Engineer: The target is a UspA domain-containing protein from Bacillus, with this sequence: MRSIIVPIDGSRQSLAALRFAITIAKALGDELVLLSVHGSSQILGENMLRDAAAIAGQEGVPYRTKVRVGGNPTIEISFEANDPDVRCIVMGLRGSGSDAASGKTLGSVSQGLLQLVKCPITFVPYGD

The starting minibinder is: MNEEDKKYLEMAFDSLARNLKMLFDDGMDPKLPKELKEEAKRAYLEYYGDDEDDLAFVKELVAELEKKFKEMEEENRKR

Modelled complex:
């Protein structure tokens, strides 16, 4: 069984990415890896995954959650993507912390992952 | 958007094309990659729809994706 990494940061784009990943997982029989990279707190990281886990559970898609604490999100996500069972990453175009200055460009984590990760990445641009 | 931003968005579309091709290669239903391509196309056109220069560039990327996707469909039919 292969897996799809879905980084979750509480943004609407990350939840839109989750729904996209659910479509793939249902069709191919993949497991979702719901990943939070939190700066300092295991508990806050777990809280960010709560809504995503509820959605995956309601859809009947197998999933597991991972929280990484105290790392650079680009590095931590790329580390998880080194697992050979990973099919792809599905994530938001921008994260909750990257919407400050540059409009609708790819966020810094997304840019870094494009340079570091060997598996395919699908970004889901979602506007309000 | 500036030229660096355009390069990253081109890379994002290349990675999307790689994902769609993998779904053809690994999947049993050729309709799945088509449905995902249409959803991604709709999302990008909607997201960038407020700025005419950004939208024009995204339309170019979508057109290139559509061309690559037709090639993927043709390859899959020969299997």
């Amino acid at each position: 069984m292969r897996s799809i990494i879905v980084p979750i940061d509480g943004s609407r784009q990350s939840l839109a990415a989750l729904r996209f990943a659910i479509t793939i997982a249902k069709a191919l029989g993949d497991e979702l890896v719901l990943l939070s990279v939190h700066g300092s707190s295991q508990i806050l990281g777990e809280n960010m995954l709560r809504d995503a886990a509820a959605i995956a559970g309601q859809e009947g898609v197998p999933y597991r959650t991972k929280v990484r604490v105290g790392g650079n999100p680009t590095i931590e996500i790329s580390f998880e993507a080194n697992d050979p069972d990973v099919r792809c990453i599905v994530m938001g175009l921008r994260g909750s912390g990257s919407d400050a200055a540059s409009g609708k460009t790819l966020g810094s984590v997304s840019q870094g992952l494009l340079q570091l990760v060997k598996c395919p990445i699908t970004f889901v641009p979602y506007g309000d | 958007m500036n030229e660096e931003d355009k390069k990253y968005l081109e890379m994002a579309f290349d990675s999307l094309a790689r994902n769609l091709k993998m779904l053809f290669d690994d999947g049993m239903d050729p309709k799945l990659p088509k449905e995902l391509k249409e959803e991604a196309k709709r999302a990008y056109l909607e997201y960038y729809g407020d700025d005419e220069d950004d939208l024009a560039f995204v339309k170019e990327l979508v057109a290139e994706l559509e061309k690559k996707f037709k090639e993927m469909e043709e390859e899959n039919r020969k299997r």

Analyst: None of these binders has been made or tested, so every structure and binding effect is a prediction.

Engineer: The first round changes the binder with A12V and L23S. Is predicted binding up, down or flat?

Analyst: Far down. Both sit in helix 1, where A12 rests against target F123 and L23 grazes target I24, L28 and R87. The variant has no reliable bound pose. Valine suits helices less well and serine gives up hydrophobic surface, so either could be responsible. We keep the starting design as the incumbent.

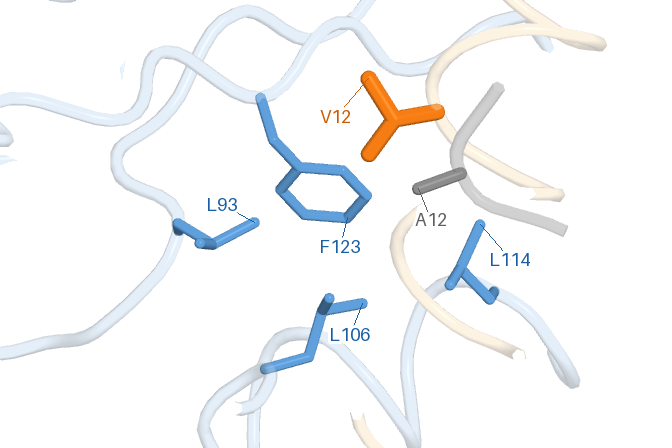
A12V overlaid on the earlier pose near target L106, L114 and F123, with the old side chain gray, the new one orange and target residues blue. Here and below, any dashes link polar atoms that lie close in one sampled model; the description keeps to bonds found in a majority of the models.

Engineer: Are Y8Q, L9W, M22W and L36V together tolerated without loss of predicted affinity?

Analyst: No, the predicted loss is large, with no convincing placement on the target. In the incumbent, Y8 lies against target Q111 and hydrogen-bonds to Q115, while L9 only brushes target L106. M22 covers target R87 and P120, and L36 meets target F20, T23 and I24. Removing a ring, adding bulky tryptophans and shortening a leucine all at once leaves the cause open.

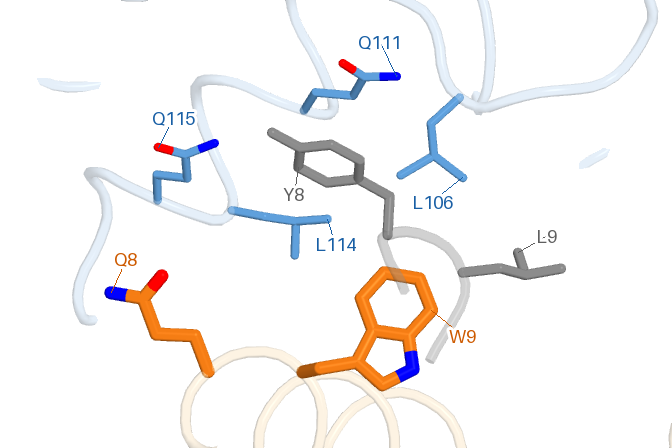
Y8Q and L9W overlaid on the earlier pose beside target L106, Q111, L114 and Q115.

Engineer: Is the variant with D5K and A43Q a weaker or stronger partner?

Analyst: Much weaker, the prediction says. Binder D5 touches target T105, and A43 in helix 2 sits against target P125. Lysine reverses a charge, and glutamine may crowd the proline, but without a dependable pose both remain guesses.

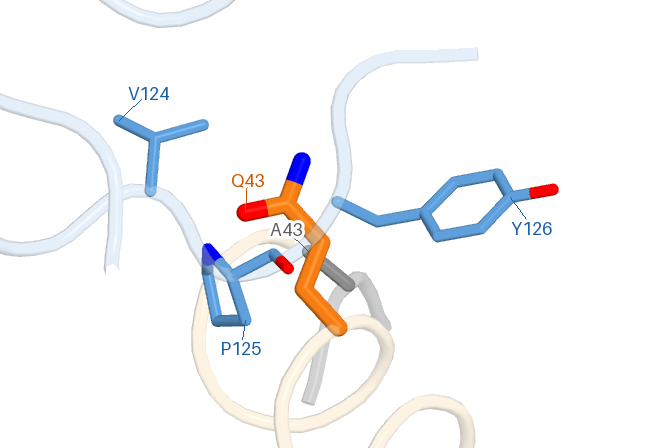
A43Q with target V124, P125 and Y126.

Engineer: Up, down or flat after D26E and E39K?

Analyst: Sharply down in the model, and no clear binding mode emerges. Binder D26 forms salt bridges with target R2 and R87, while E39 leans on target F20. Glutamate keeps the charge but extends its reach, whereas lysine reverses the charge at 39. Either might account for the drop.

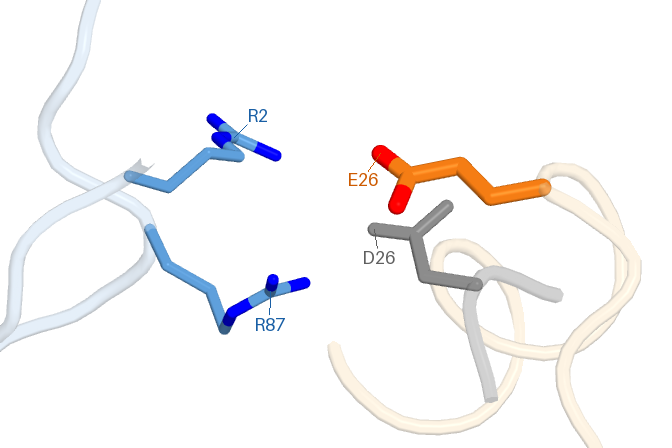
D26E overlaid on the earlier pose next to target R2 and R87.

Engineer: Can the binder take S15M, D26W, Y47E and D50R without losing affinity?

Analyst: No, predicted affinity falls steeply and the pose becomes uncertain. In the incumbent, S15 hydrogen-bonds to the backbone of target I121, D26 pairs with the target arginines, and D50 pairs with target K104. Y47 spreads across target L93, K104 and P125 through G127. Each replacement discards chemistry that matches its surroundings, so none can be singled out.

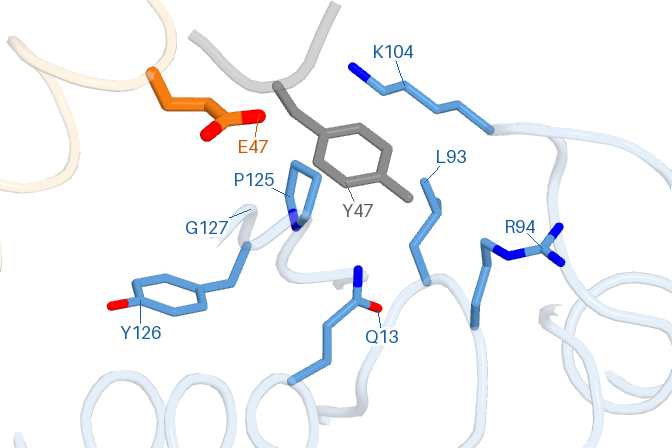
Y47E overlaid on the earlier pose among target L93, K104, P125, Y126 and G127.

Engineer: Does L23F make a weaker or stronger partner?

Analyst: Stronger, by prediction. Where leucine only skimmed the surface, phenylalanine settles against target I24 and R87. Binder M28 also comes to rest on target I24, A27 and L28, although binder L36 loses target I24 and binder Y47 loses target Y126. The larger ring seems to fill a loosely packed hydrophobic patch. This becomes the incumbent.

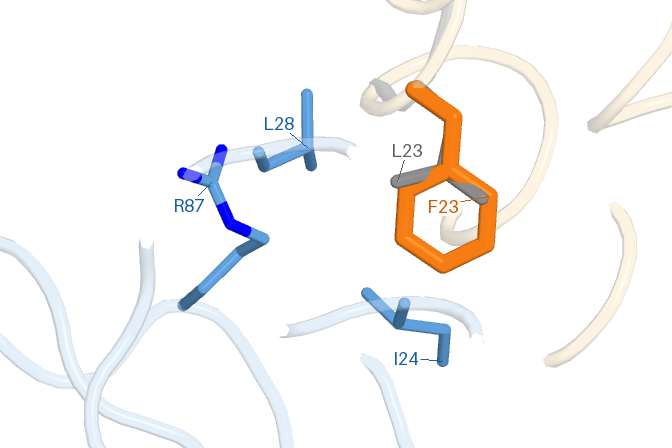
L23F with target I24, L28 and R87.

Engineer: Where does M22Q send binding: up, down or flat?

Analyst: About flat, as computed. Methionine lies against target R87 and P120. Glutamine stays on R87 and hydrogen-bonds to its backbone, but lets go of P120. The polar gain may offset the lost packing, and the incumbent keeps methionine.

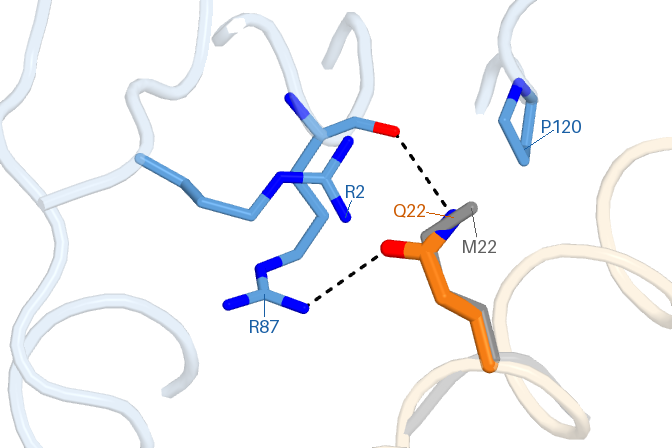
M22Q with target R2, R87 and P120.

Engineer: Is L36Y tolerated without loss of affinity?

Analyst: No, a great deal of predicted affinity is lost. Leucine in helix 2 fits against target F20 and T23, and with tyrosine there is no trustworthy pose. A rigid ring with a polar tip is probably a poor fit for that space.

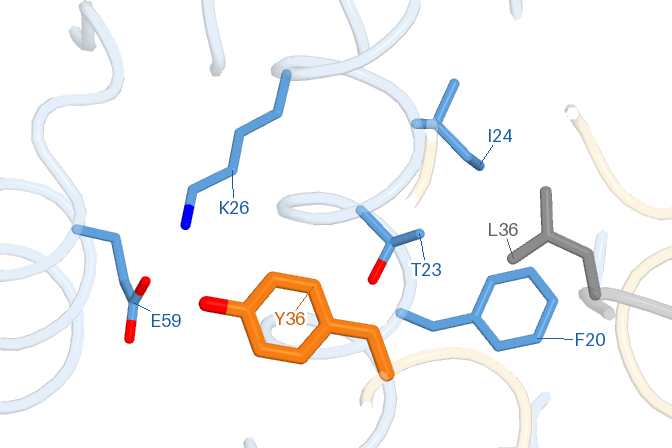
L36Y overlaid on the earlier pose near target F20, T23 and I24.

Engineer: Is the D5E variant a weaker or stronger partner?

Analyst: Apparently neither, going by the prediction. Both acids touch target T105, so the extra length seems to add little near the start of helix 1. The incumbent retains aspartate.

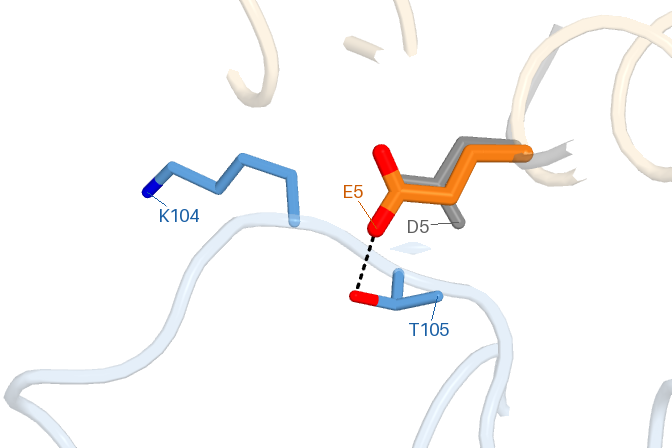
D5E with target K104 and T105.

Engineer: Is binding up, down or flat with Y44N?

Analyst: Predicted to be far down, with no settled pose. The tyrosine in helix 2 lies against target P125, and aromatic rings often pair well with proline. Asparagine is shorter, more polar and less suited to a helix, so it plausibly cannot provide that support.

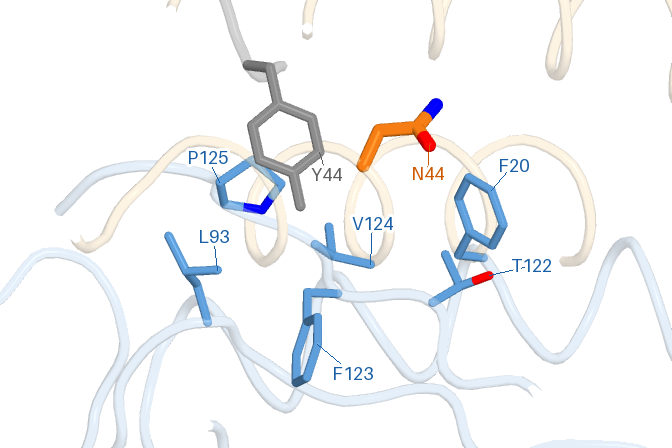
Y44N overlaid on the earlier pose near target F123, V124 and P125.

Engineer: Does affinity hold with E10R, M22Q, F23L and F57H?

Analyst: No, modelled affinity drops heavily, and the complex is too uncertain to read. Binder E10 and F57, the latter in helix 3, have no consistent contact with the target, though they could affect the binder's charge or fold. M22Q was neutral alone, while F23L removes the ring lying on target I24 and R87. That reversal may contribute, but it is not isolated here.

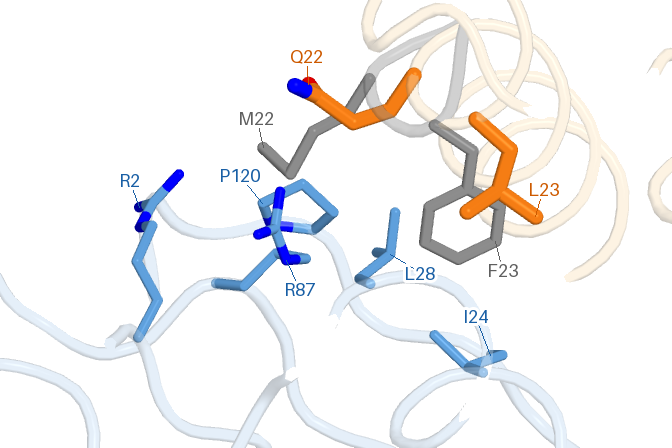
F23L and M22Q with target I24, L28, R87 and P120.

Engineer: Do Y8E, D26Y, L36I and Y48I give a weaker or stronger partner?

Analyst: A far weaker one is predicted, without a credible binding mode. The changes remove the binder's ring beside target Q111 and Q115, its acid facing target R2 and R87, and its ring on target L93. They also reshape the side chain against target F20 and T23. The damage could come from any of these sites.

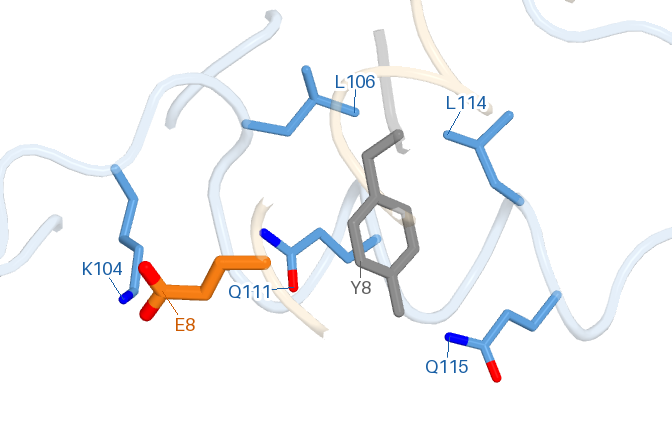
Y8E overlaid on the earlier pose near target Q111, L114 and Q115.

Engineer: Up, down or flat for Y44F?

Analyst: Down, in the prediction. Phenylalanine still lies on target P125, and binder Y47 even regains target Y126, so the contacts do not explain the decline. Taken with Y44N, it suggests that both the ring and the hydroxyl matter. Tyrosine stays.

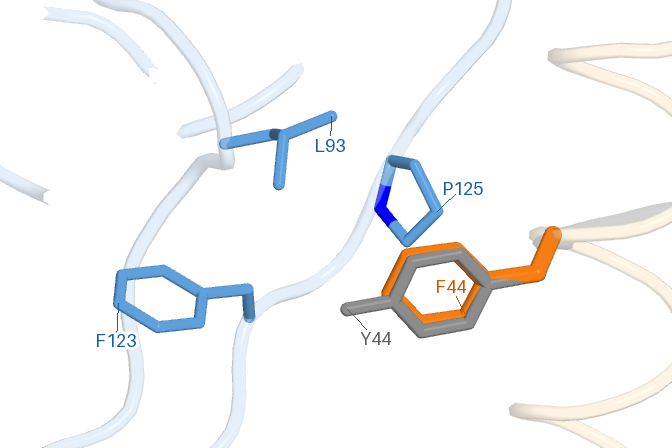
Y44F with target L93, F123 and P125.

Engineer: Is S15D tolerated without loss of affinity?

Analyst: No, computed affinity falls. Aspartate keeps serine's hydrogen bond to the backbone of target I121, but its packing shifts from I121 to P120. Binder L16 loses target T122, while binder E39 gains a hydrogen bond to target Y126. A charge this close to the target's strand may be costly to bury, so the incumbent keeps serine.

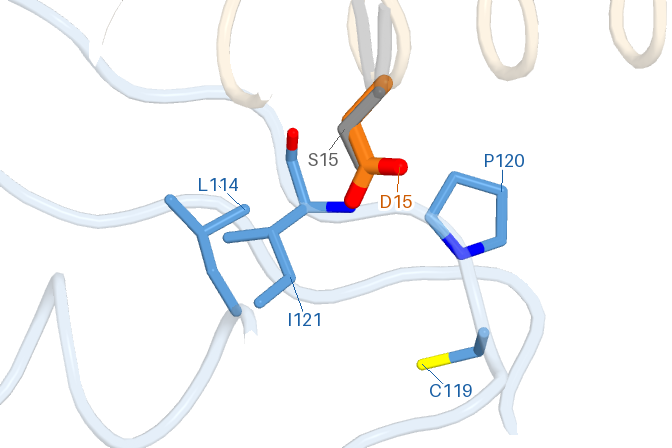
S15D with target L114, C119, P120 and I121.

Engineer: Is the A40K variant a weaker or stronger partner?

Analyst: Much weaker, it appears, and the prediction yields no firm pose. Alanine in helix 2 only just reaches target F20. Lysine would probably push a charge into hydrophobic surroundings with nothing to pair with.

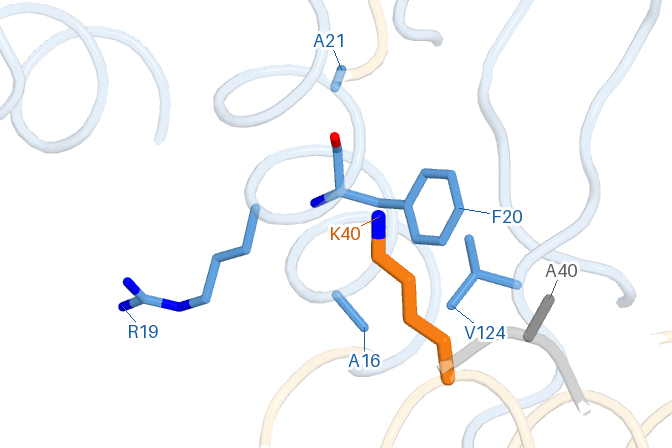
A40K overlaid on the earlier pose near target R19, F20 and V124.

Engineer: With M22Q and A40M together, is binding up, down or flat?

Analyst: Up, as modelled. Q22 again trades target P120 for a hydrogen bond to the R87 backbone, and M40 reaches target F20 and V124. Binder L32 picks up target T23, binder Y44 hydrogen-bonds to the backbone of target F123, and binder Y48 loses target L93. Since M22Q alone was flat, A40M is the likelier source of the gain. Methionine is long like lysine but uncharged, which seems to suit this space. Both changes enter the incumbent.

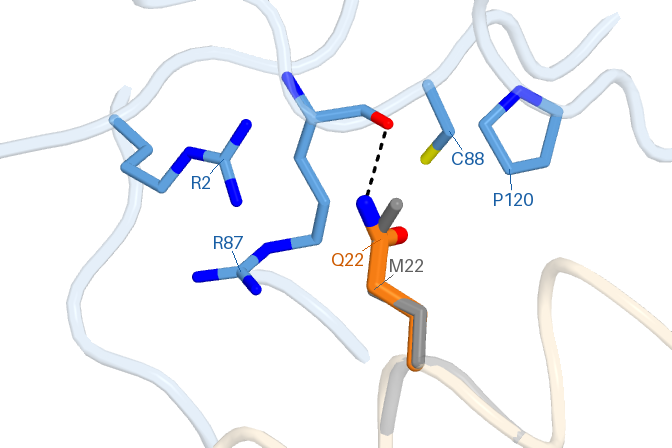
M22Q with target R2, R87, C88 and P120.

Engineer: Are P33V, K37Y, Y48F and V62I tolerated without loss of affinity?

Analyst: Yes, and predicted affinity even improves. Only position 48 keeps steady contact with the target. Phenylalanine gives up tyrosine's hydrogen bond to the backbone of target K104, stays against that residue and adds target L93. Binder Y47 gains a hydrogen bond to the K104 backbone, while binder Y44 loses its bond to target F123. The other changes, in helices 2 and 3, might act through the binder's fold, so the credit cannot be assigned. All four are carried forward.

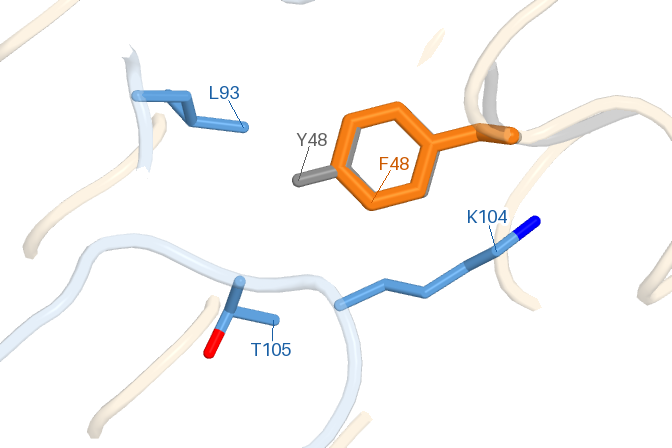
Y48F with target L93, K104 and T105.

Engineer: Is the variant with A12K, F23L, L36I and M40L a weaker or stronger partner?

Analyst: Weaker, according to the prediction. K12 keeps target F123, trades L106 for L93 and L114, and hydrogen-bonds to S110. L23 still meets target I24, and I36 still meets target F20 and T23. L40 keeps target F20 but swaps V124 and P125 for T122. Elsewhere there are gains, including the return of the bond from binder Y44 to target F123, but binder Y8 no longer packs against target Q115 and binder Y47 loses its recently gained hydrogen bond. Burying lysine or trimming the hydrophobic side chains could outweigh the new contacts. The incumbent stands.

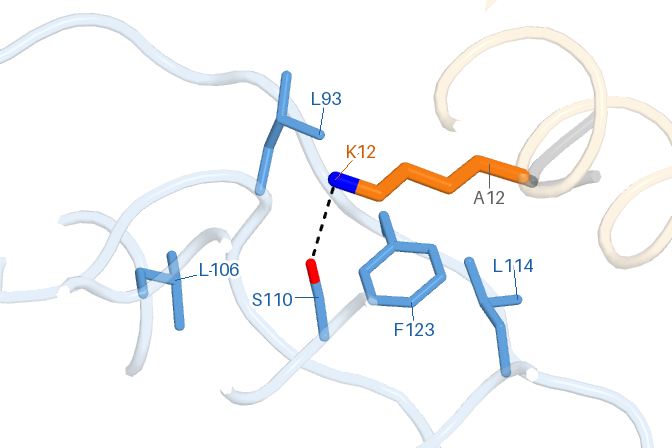
A12K with target L93, L106, S110, L114 and F123.

Engineer: Which design comes out best overall?

Analyst: The one carrying M22Q, L23F, P33V, K37Y, A40M, Y48F and V62I. It is predicted to bind far better than the start, with a confidently modelled interface. Its sequence is: MNEEDKKYLEMAFDSLARNLKQFFDDGMDPKLVKELYEEMKRAYLEYFGDDEDDLAFVKELIAELEKKFKEMEEENRKR

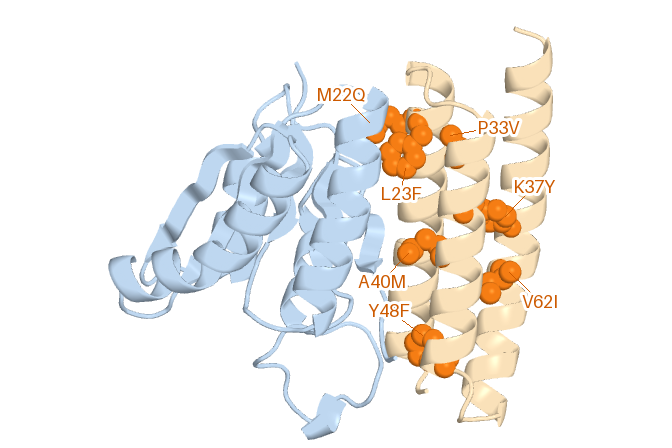
The whole final complex, with the target pale blue, the binder pale orange and side chains that differ from the start as orange spheres.

Engineer: What does this target want from a binder?

Analyst: The predictions favor filling the hydrophobic surface around target F20, I24 and V124 with well-fitting nonpolar side chains. On the binder, that means phenylalanine at 23, leucine at 36 and methionine at 40, with M28 alongside. They also favor tyrosine at 44 against target P125, and small, neutral serine at 15 against the backbone of target I121.

The best model keeps binder Y47 and F48 over target L93 and K104, Y8 at target Q115, and R18 and N19 hydrogen-bonded to target K118 and T122. Its acids D26 and D50 face target R2 and R87, and K104, respectively. None of these is changed alone, so their individual worth is less certain. Binder position 5 accepts either acid, and 22 accepts methionine or glutamine.

The predictions argue against aspartate at binder position 15, lysine at 40, tyrosine at 36, and trading the tyrosine at 44 for asparagine or even phenylalanine.